# Redesigning a Nanobody Against a DUF3788 Domain-Containing Protein

The target is a DUF3788 domain-containing protein from Clostridium kluyveri.

Target sequence: MYERMLNKQIIPSLNDIYETIGKESILYLEKLHQFMIDSYELSIRLKFRFGSDHGWCYKYCHKNKHICYVFFEKGAFTVIIQIGENQLNKLYNKLDSLSLEDKDAWKNQYSYRILSNKNLEDIKSIIAIKMNSIKKKVS

Starting nanobody, numbered sequentially along the chain: QVQLQESGGGLVQAGGSLRLSCAASGSISSNDDMGWYRQAPGKQRELVAVIDQTKTFYADSVKGRFTISRDNAKNTVYLQMDSLRPEDTAVYYCNAVQMRGEVYWYWGQGTQVTVSS

Here is the predicted structure of the unmutated complex.
């Protein structure tokens, strides 16, 4: 279990987030953020989500469509992304492993901890696969 | 909405000092985070320092040499850079983050710092 930011009554500053996730993860988070800015009409909201086991996160959206959550934890961050069944099959072909997080309210949710540049490139690919279907529907 | 304007970059000898300033205009308050990032040629942008109302954070590579400070009356953040090394050569970007439900990231255009041996 990860040491998450679980105090709902203390809204974290950016400094609090950076101190929690650590120097290496700051670089990964910045790169993820830049990828999404370059790729999407990005909005980010700071939220406390999913009760006592997940805590403070960024909620990333493209226009009005949810992309993913990023949860902050000691030494890392975890991306939680909901992918449909068809998109899941595409993800399976692109990844060596994927940590499945499946709760009643989170059908087809996937949890991917970012600890390396490989993890970061993997999650960029997952996000791109999910968001490709949204671009088609605008059409 | 928010504009950031850096100043104070330039050429300096190794071991020297330089002070960067970043003035924020628009809706930045003392509760918002401000900071400095840098990007050397061919490298990824990296965090240098962040300051909020009460706390500072420094990258390990600059601890003890750089000091971030803030003048809330002027909405200005400063980076005092002492004991400069050639590896500190980079474009330095001012940054501000507003976290009021929605999170907004604002960036300046950057100021060049070059440290010669």
């Amino acid at each position: 279990m990860y040491e998450r930011m679980l105090n709902k009554q203390i809204i974290p500053s950016l400094n609090d987030i950076y101190e929690t996730i650590g120097k290496e993860s700051i670089l990964y988070l910045e790169k993820l953020h830049q990828f999404m800015i370059d790729s999407y009409e990005l909005s980010i909201r700071l939220k406390f989500r999913f009760g006592s086991d997940h805590g403070w996160c960024y909620k990333y959206c493209h226009k009005n469509k949810h992309i993913c959550y990023v949860f902050f934890e000691k030494g890392a961050f975890t991306v939680i992304i909901q992918i449909g069944e068809n998109q899941l099959n595409k993800l399976y072909n692109k990844l060596d492993s994927l940590s499945l997080e499946d709760k009643d309210a989170w059908k087809n949710q996937y949890s991917y901890r970012i600890l390396s540049n490989k993890n970061l490139e993997d999650i960029k690919s997952i996000i791109a696969i999910k968001m490709n279907s949204i671009k088609k529907k605008v059409s | 909405q928010v504009q950031l304007q850096e100043s104070g970059g330039g050429l300096v000898q190794a071991g020297g000092s330089l002070r960067l300033s970043c003035a924020a205009s628009g809706s930045i308050s003392s509760n918002d985070d401000m900071g400095w990032y840098r990007q050397a040629p061919g490298k990824q942008r990296e965090l240098v320092a962040v300051i909020d109302q009460t706390k500072t954070f420094y990258a390990d590579s600059v601890k003890g040499r750089f000091t971030i400070s803030r003048d809330n009356a002027k909405n200005t953040v400063y980076l005092q850079m002492d004991s400069l090394r050639p590896e500190d050569t980079a474009v330095y970007y001012c940054n501000a983050v507003q976290m009021r439900g929605e999170v907004y990231w604002y960036w300046g255009q950057g100021t060049q710092v070059t440290v010669s041996s």

Everything below is computed rather than measured: the structures are models, and each binding change reflects how a structure prediction model scored that variant's interface.

## Trial 1: Asp33Phe

Asp33 lies in CDR1 of the nanobody. Its side chain hydrogen-bonded to the backbone of the target's Leu14 and also rested against that residue. The substitution put a large aromatic ring there instead.

Asp33Phe was predicted to impair binding severely, so the starting design was kept. The model could not place the variant reliably, leaving no new contacts to read. A likely reason is that phenylalanine's side chain cannot form hydrogen bonds, so the link to Leu14 would be lost.

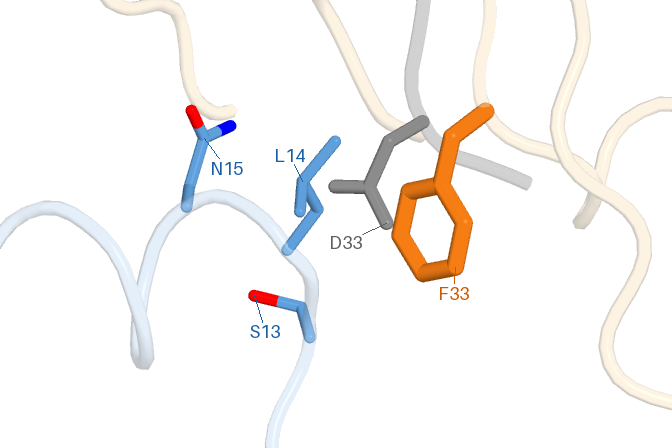
Close-up of Asp33Phe, with the old side chain in gray, the new one in orange and the target's Ser13, Leu14 and Asn15 in blue. Dashes in these pictures mark polar contacts in a single prediction; the description keeps to bonds found in a majority of the models.

## Trial 2: Asp52Glu

Asp52, in CDR2, hydrogen-bonded to the target's Ser13 and packed against it, although the target's Asp16, also negative, was close by. Glutamate keeps the charge but has a longer side chain.

The predicted effect was strongly negative, and the substitution was not carried forward. No dependable arrangement emerged for Glu52. Since the charge is unchanged, the added length is the likelier problem.

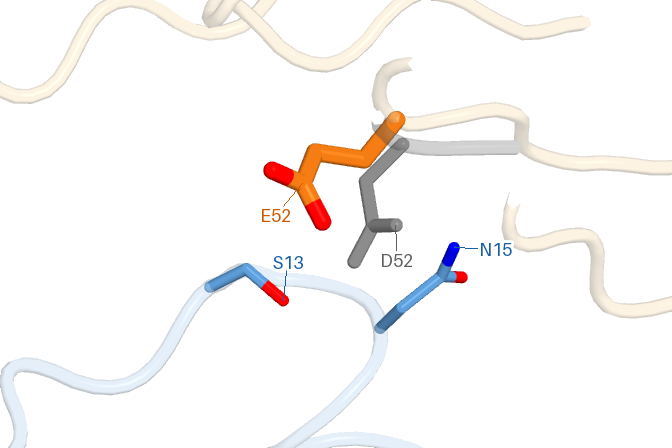
Close-up of Asp52Glu with the target's Ser13 and Asn15.

## Trial 3: Phe57Tyr

Phe57, near the end of CDR2, packed on the target's Glu19 and Ile26. Tyrosine keeps the ring and adds a hydroxyl group.

Binding was predicted to stay about the same, and the best design so far remained the starting one. Tyr57 still packed on Ile26 but no longer on Glu19. Elsewhere, the binder's Met99 gained contact with the target's Tyr58, while its Asp60 lost packing against the target's Lys23. These small gains and losses may roughly cancel.

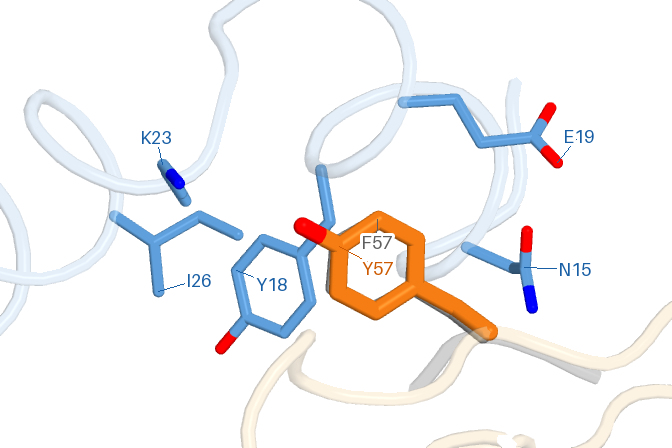
Close-up of Phe57Tyr with the target's Asn15, Tyr18, Glu19, Lys23 and Ile26.

## Trial 4: Thr56Tyr

Thr56, also in CDR2, made only slight contact with the target's Asn15. The substitution replaced this small side chain with a much larger aromatic one.

It was expected to reduce affinity, and Thr56 was retained. The variant's interface was not modelled with confidence, so its contacts cannot be described. The extra bulk may be hard to accommodate here.

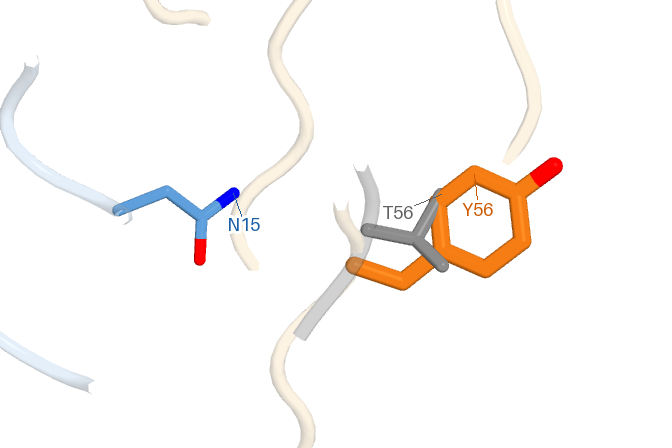
Close-up of Thr56Tyr with the target's Asn15.

## Trial 5: Lys55Gly

Lys55 in CDR2 had two roles. Its backbone hydrogen-bonded to the target's Asn15, and its positive side chain formed salt bridges with the target's Asp16 and Glu19. Glycine has a backbone but no side chain to carry charge.

The substitution was predicted to impair binding by a large margin, and it was dropped. The model gave no trustworthy placement for Gly55. Loss of the positive charge facing two acidic residues is the probable cause.

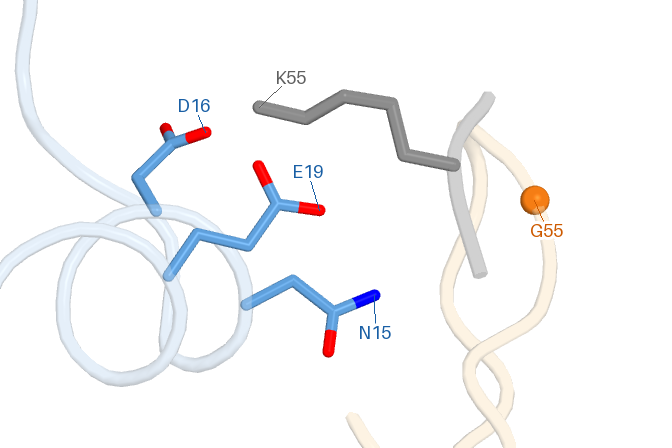
Close-up of Lys55Gly with the target's Asn15, Asp16 and Glu19.

## Trial 6: Thr56His

This trial returned to Thr56 and its slight contact with the target's Asn15. Histidine is larger than threonine and carries a ring, but is smaller than tyrosine.

Essentially no change in binding was predicted, so the design stayed as it was. His56 touched Asn15 as lightly as threonine had. An aromatic ring therefore seems tolerable here, which suggests that tyrosine's greater size was the difficulty in Trial 4.

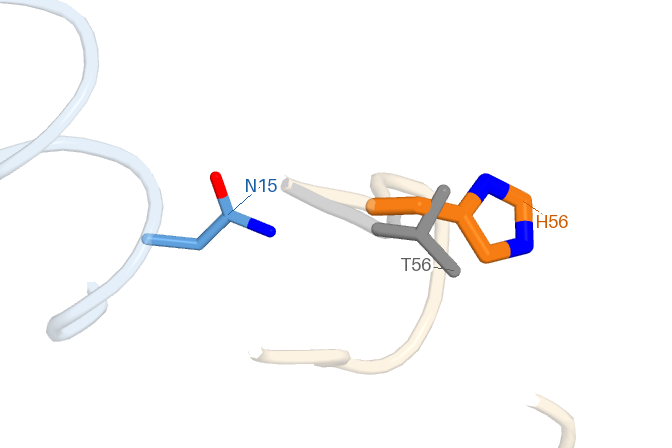
Close-up of Thr56His with the target's Asn15.

## Trial 7: Val103Thr

Val103 sits in CDR3. Its backbone paired by hydrogen bond with the backbone of the target's Ile44, while the residue packed on the target's Ile44, Arg45, Leu46 and Tyr58. Threonine is similar in size but has a polar hydroxyl.

The predicted effect was strongly negative, and valine was kept. No clear binding arrangement was found for Thr103. With size nearly constant, the likely fault is a polar group placed in a largely nonpolar contact.

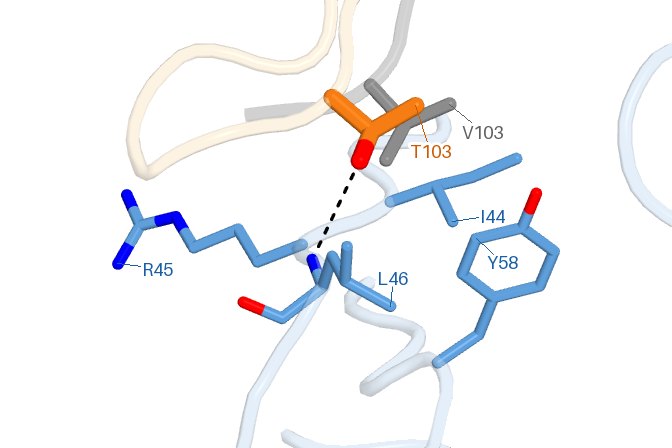
Close-up of Val103Thr with the target's Ile44, Arg45, Leu46 and Tyr58.

## Trial 8: Phe57Trp

Phe57 still packed on the target's Glu19 and Ile26. Tryptophan offers a larger aromatic surface.

It was predicted to impair binding, and phenylalanine stayed. The modelled position of Trp57 was too uncertain to interpret. Tyrosine had been neutral here, so the larger size of tryptophan, rather than aromaticity itself, may be what fits poorly.

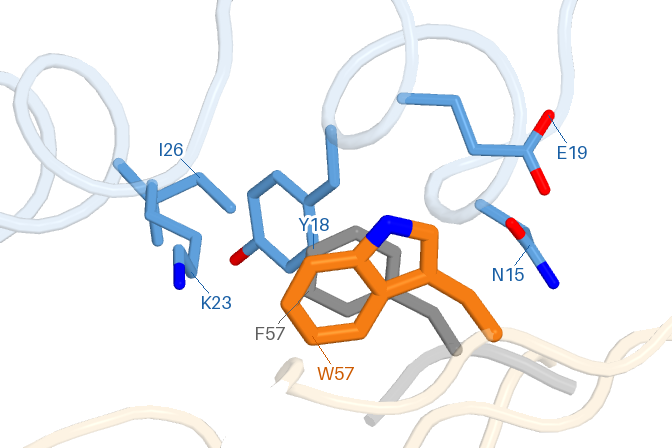
Close-up of Phe57Trp with the target's Asn15, Tyr18, Glu19, Lys23 and Ile26.

## Trial 9: Trp105Phe

Trp105, in CDR3, packed on the target's His33 and Ile44. Phenylalanine is also aromatic, but smaller.

This substitution was predicted to improve binding, and it became part of the best design so far. Phe105 kept its packing on His33 but not on Ile44. Meanwhile, the binder's Asp52 gained contact with the target's Asn15, and its Met99 with the target's Tyr58. The smaller ring may let neighboring residues settle closer to the target.

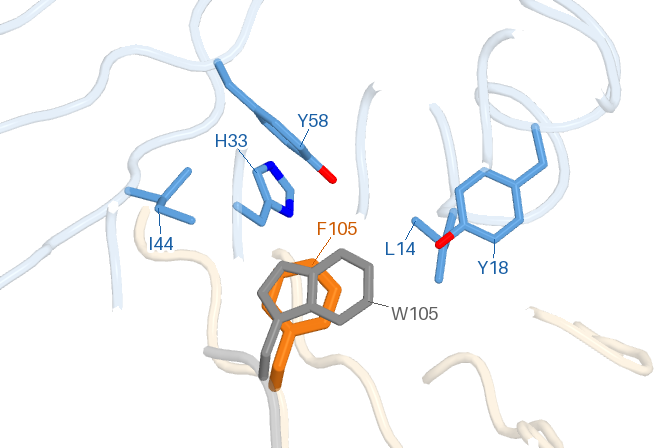
Close-up of Trp105Phe with the target's Leu14, Tyr18, His33, Ile44 and Tyr58.

## Trial 10: Val103Leu

Val103 retained its backbone hydrogen bond with the target's Ile44 and its packing on Ile44, Arg45, Leu46 and Tyr58. Leucine is equally nonpolar but larger.

Affinity was expected to fall sharply, so Val103 was kept. The model did not settle on a credible pose for Leu103. Polarity cannot be the reason this time; the added size probably is.

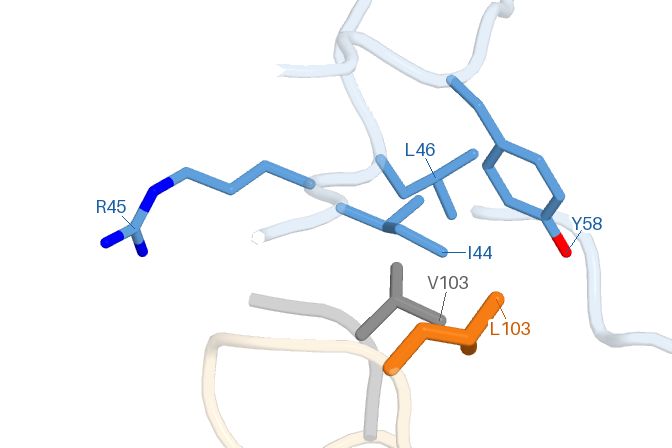
Close-up of Val103Leu with the target's Ile44, Arg45, Leu46 and Tyr58.

## Trial 11: Phe105Val

Phe105, introduced in Trial 9, packed on the target's His33. Valine is nonpolar too, but smaller and without a ring.

The substitution was predicted to impair binding severely, and Phe105 remained. Val105 had no reliably modelled contacts. The loss of the aromatic surface facing His33 is a plausible explanation.

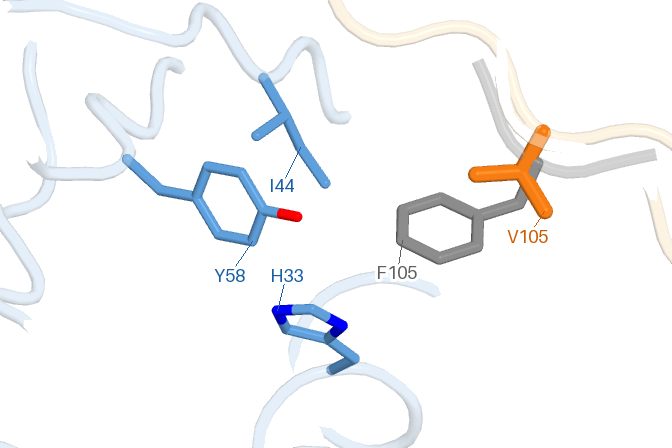
Close-up of Phe105Val with the target's His33, Ile44 and Tyr58.

## Trial 12: Thr54Val

Thr54 is in CDR2 but had no lasting contact with the target. Valine is close to it in size and lacks the hydroxyl.

The predicted effect was positive, and Val54 joined Phe105 in the best design so far. Val54 had no steady contact with the target either, so the contacts do not explain the gain.

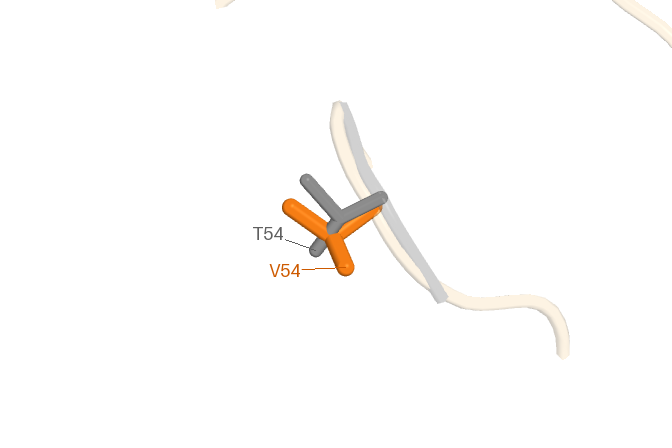
Close-up of Thr54Val, where no target residue is close enough to be drawn.

## Trial 13: Glu102Tyr

Glu102, in CDR3, formed a salt bridge with the target's Arg45. Tyrosine gives up the negative charge for a large aromatic side chain.

Predicted binding hardly moved, and Glu102 was kept. Tyr102 packed on Arg45 in place of the salt bridge, while the binder's Met99 lost contact with the target's Ile17. Packing against Arg45 may make up for the lost charge pairing.

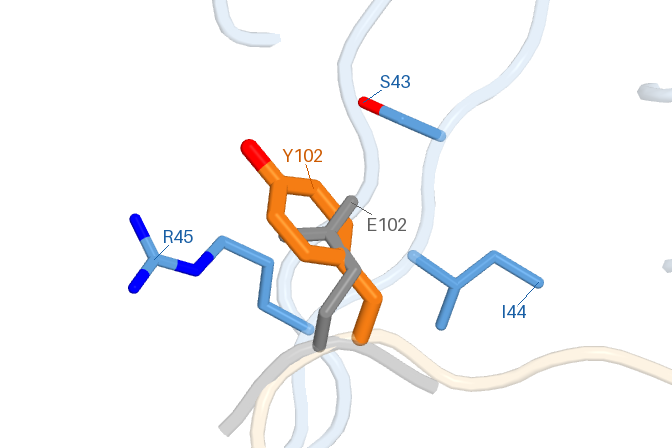
Close-up of Glu102Tyr with the target's Ser43, Ile44 and Arg45.

## Trial 14: Phe105Trp

Phe105 now packed on the target's His33 and Ile44. This substitution restored the tryptophan of the starting design, this time alongside Val54.

It was expected to reduce affinity, so phenylalanine stayed. Trp105 packed on the target's Leu14 and His33, but the binder's Asp33 lost packing on Ser13, and its Val50 lost both packing on and a backbone hydrogen bond to Asn15. The binder's Lys63 also came near the target's Lys23, which has the same charge. The larger side chain may disturb its surroundings, in keeping with Trial 9.

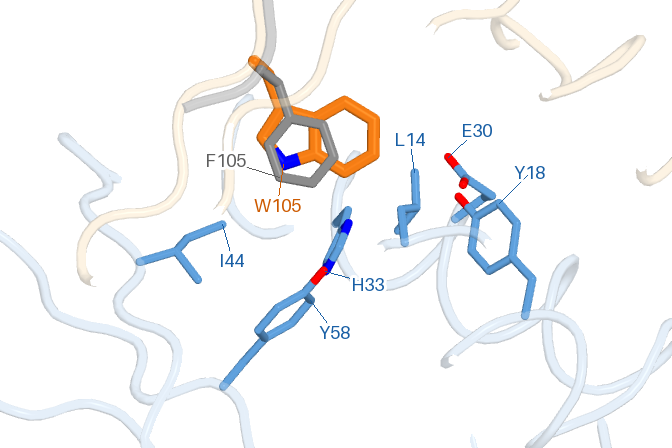
Close-up of Phe105Trp with the target's Leu14, Tyr18, Glu30, His33, Ile44 and Tyr58.

## Trial 15: Phe57Leu

Phe57 packed on the target's Glu19 and Ile26. Leucine is nonpolar but smaller, with no ring.

The substitution was predicted to improve binding, and Leu57 was carried forward with Phe105 and Val54. Leu57 packed on the target's Tyr18 instead. A compact nonpolar side chain may suit this site better than a bulky ring.

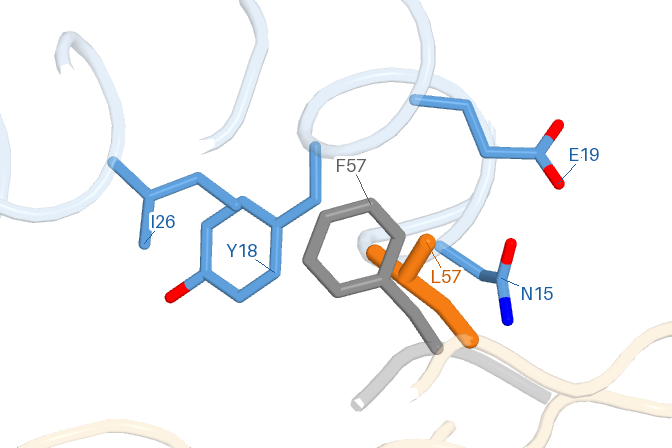
Close-up of Phe57Leu with the target's Asn15, Tyr18, Glu19 and Ile26.

## Trial 16: Glu102Tyr

The substitution from Trial 13 was tried again, now with Leu57 present. Glu102 still formed its salt bridge with the target's Arg45.

Once more, binding was predicted to be about the same, and Glu102 remained. Tyr102 again packed on Arg45, so the exchange of charge pairing for packing looks neutral in both settings.

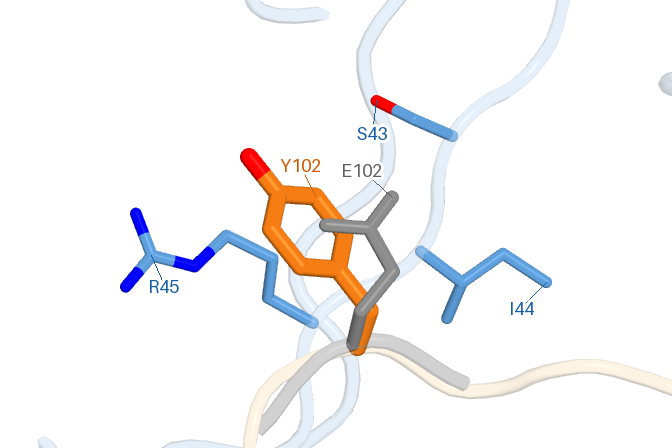
Close-up of Glu102Tyr, on the design containing Leu57, with the target's Ser43, Ile44 and Arg45.

## The Overall Best Design

The overall best design carries Thr54Val/Phe57Leu/Trp105Phe and is predicted to bind far better than the starting nanobody.

Final nanobody sequence: QVQLQESGGGLVQAGGSLRLSCAASGSISSNDDMGWYRQAPGKQRELVAVIDQVKTLYADSVKGRFTISRDNAKNTVYLQMDSLRPEDTAVYYCNAVQMRGEVYFYWGQGTQVTVSS

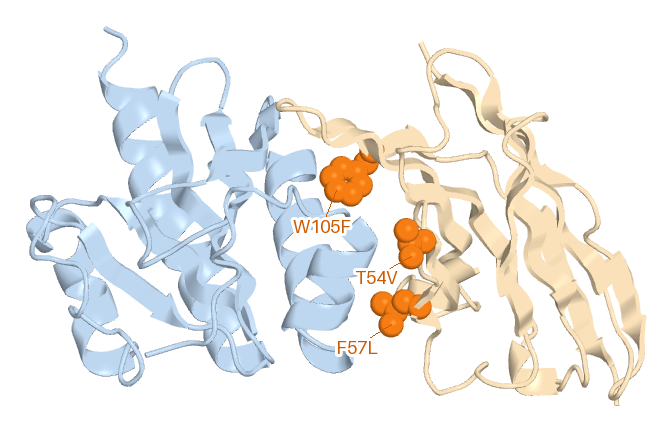
The whole final complex, with the target in pale blue, the binder in pale orange and the side chains that differ from the start as orange spheres.

## What This Target Wants From a Binder

The predictions favor a polar, acidic edge opposite the target's Ser13 to Asn15. Asp33 and Asp52 supply it, and neither a bulky nonpolar residue at 33 nor the longer glutamate at 52 was tolerated. Position 55 calls for a positive side chain facing the target's acidic Asp16 and Glu19; glycine there was strongly unfavorable.

Position 103 needs a compact nonpolar residue against the target's Ile44, Arg45, Leu46 and Tyr58. Valine fits, whereas polar threonine and larger leucine both failed badly in the model. Position 105 favors a ring of moderate size against His33: phenylalanine outperformed tryptophan in two settings, and valine did much worse.

At position 57, leucine looks best, tyrosine matched phenylalanine, and tryptophan was worse, although leucine was tested in a later design than the other two. Position 56 accepts threonine or histidine but not tyrosine. Position 102 can meet the target's Arg45 with either charge or an aromatic ring. Valine at 54 is favored for reasons the contacts do not show.

Above all, the predictions advise against adding bulk where the fit is already close, and against removing charged or polar groups that have a partner on the target.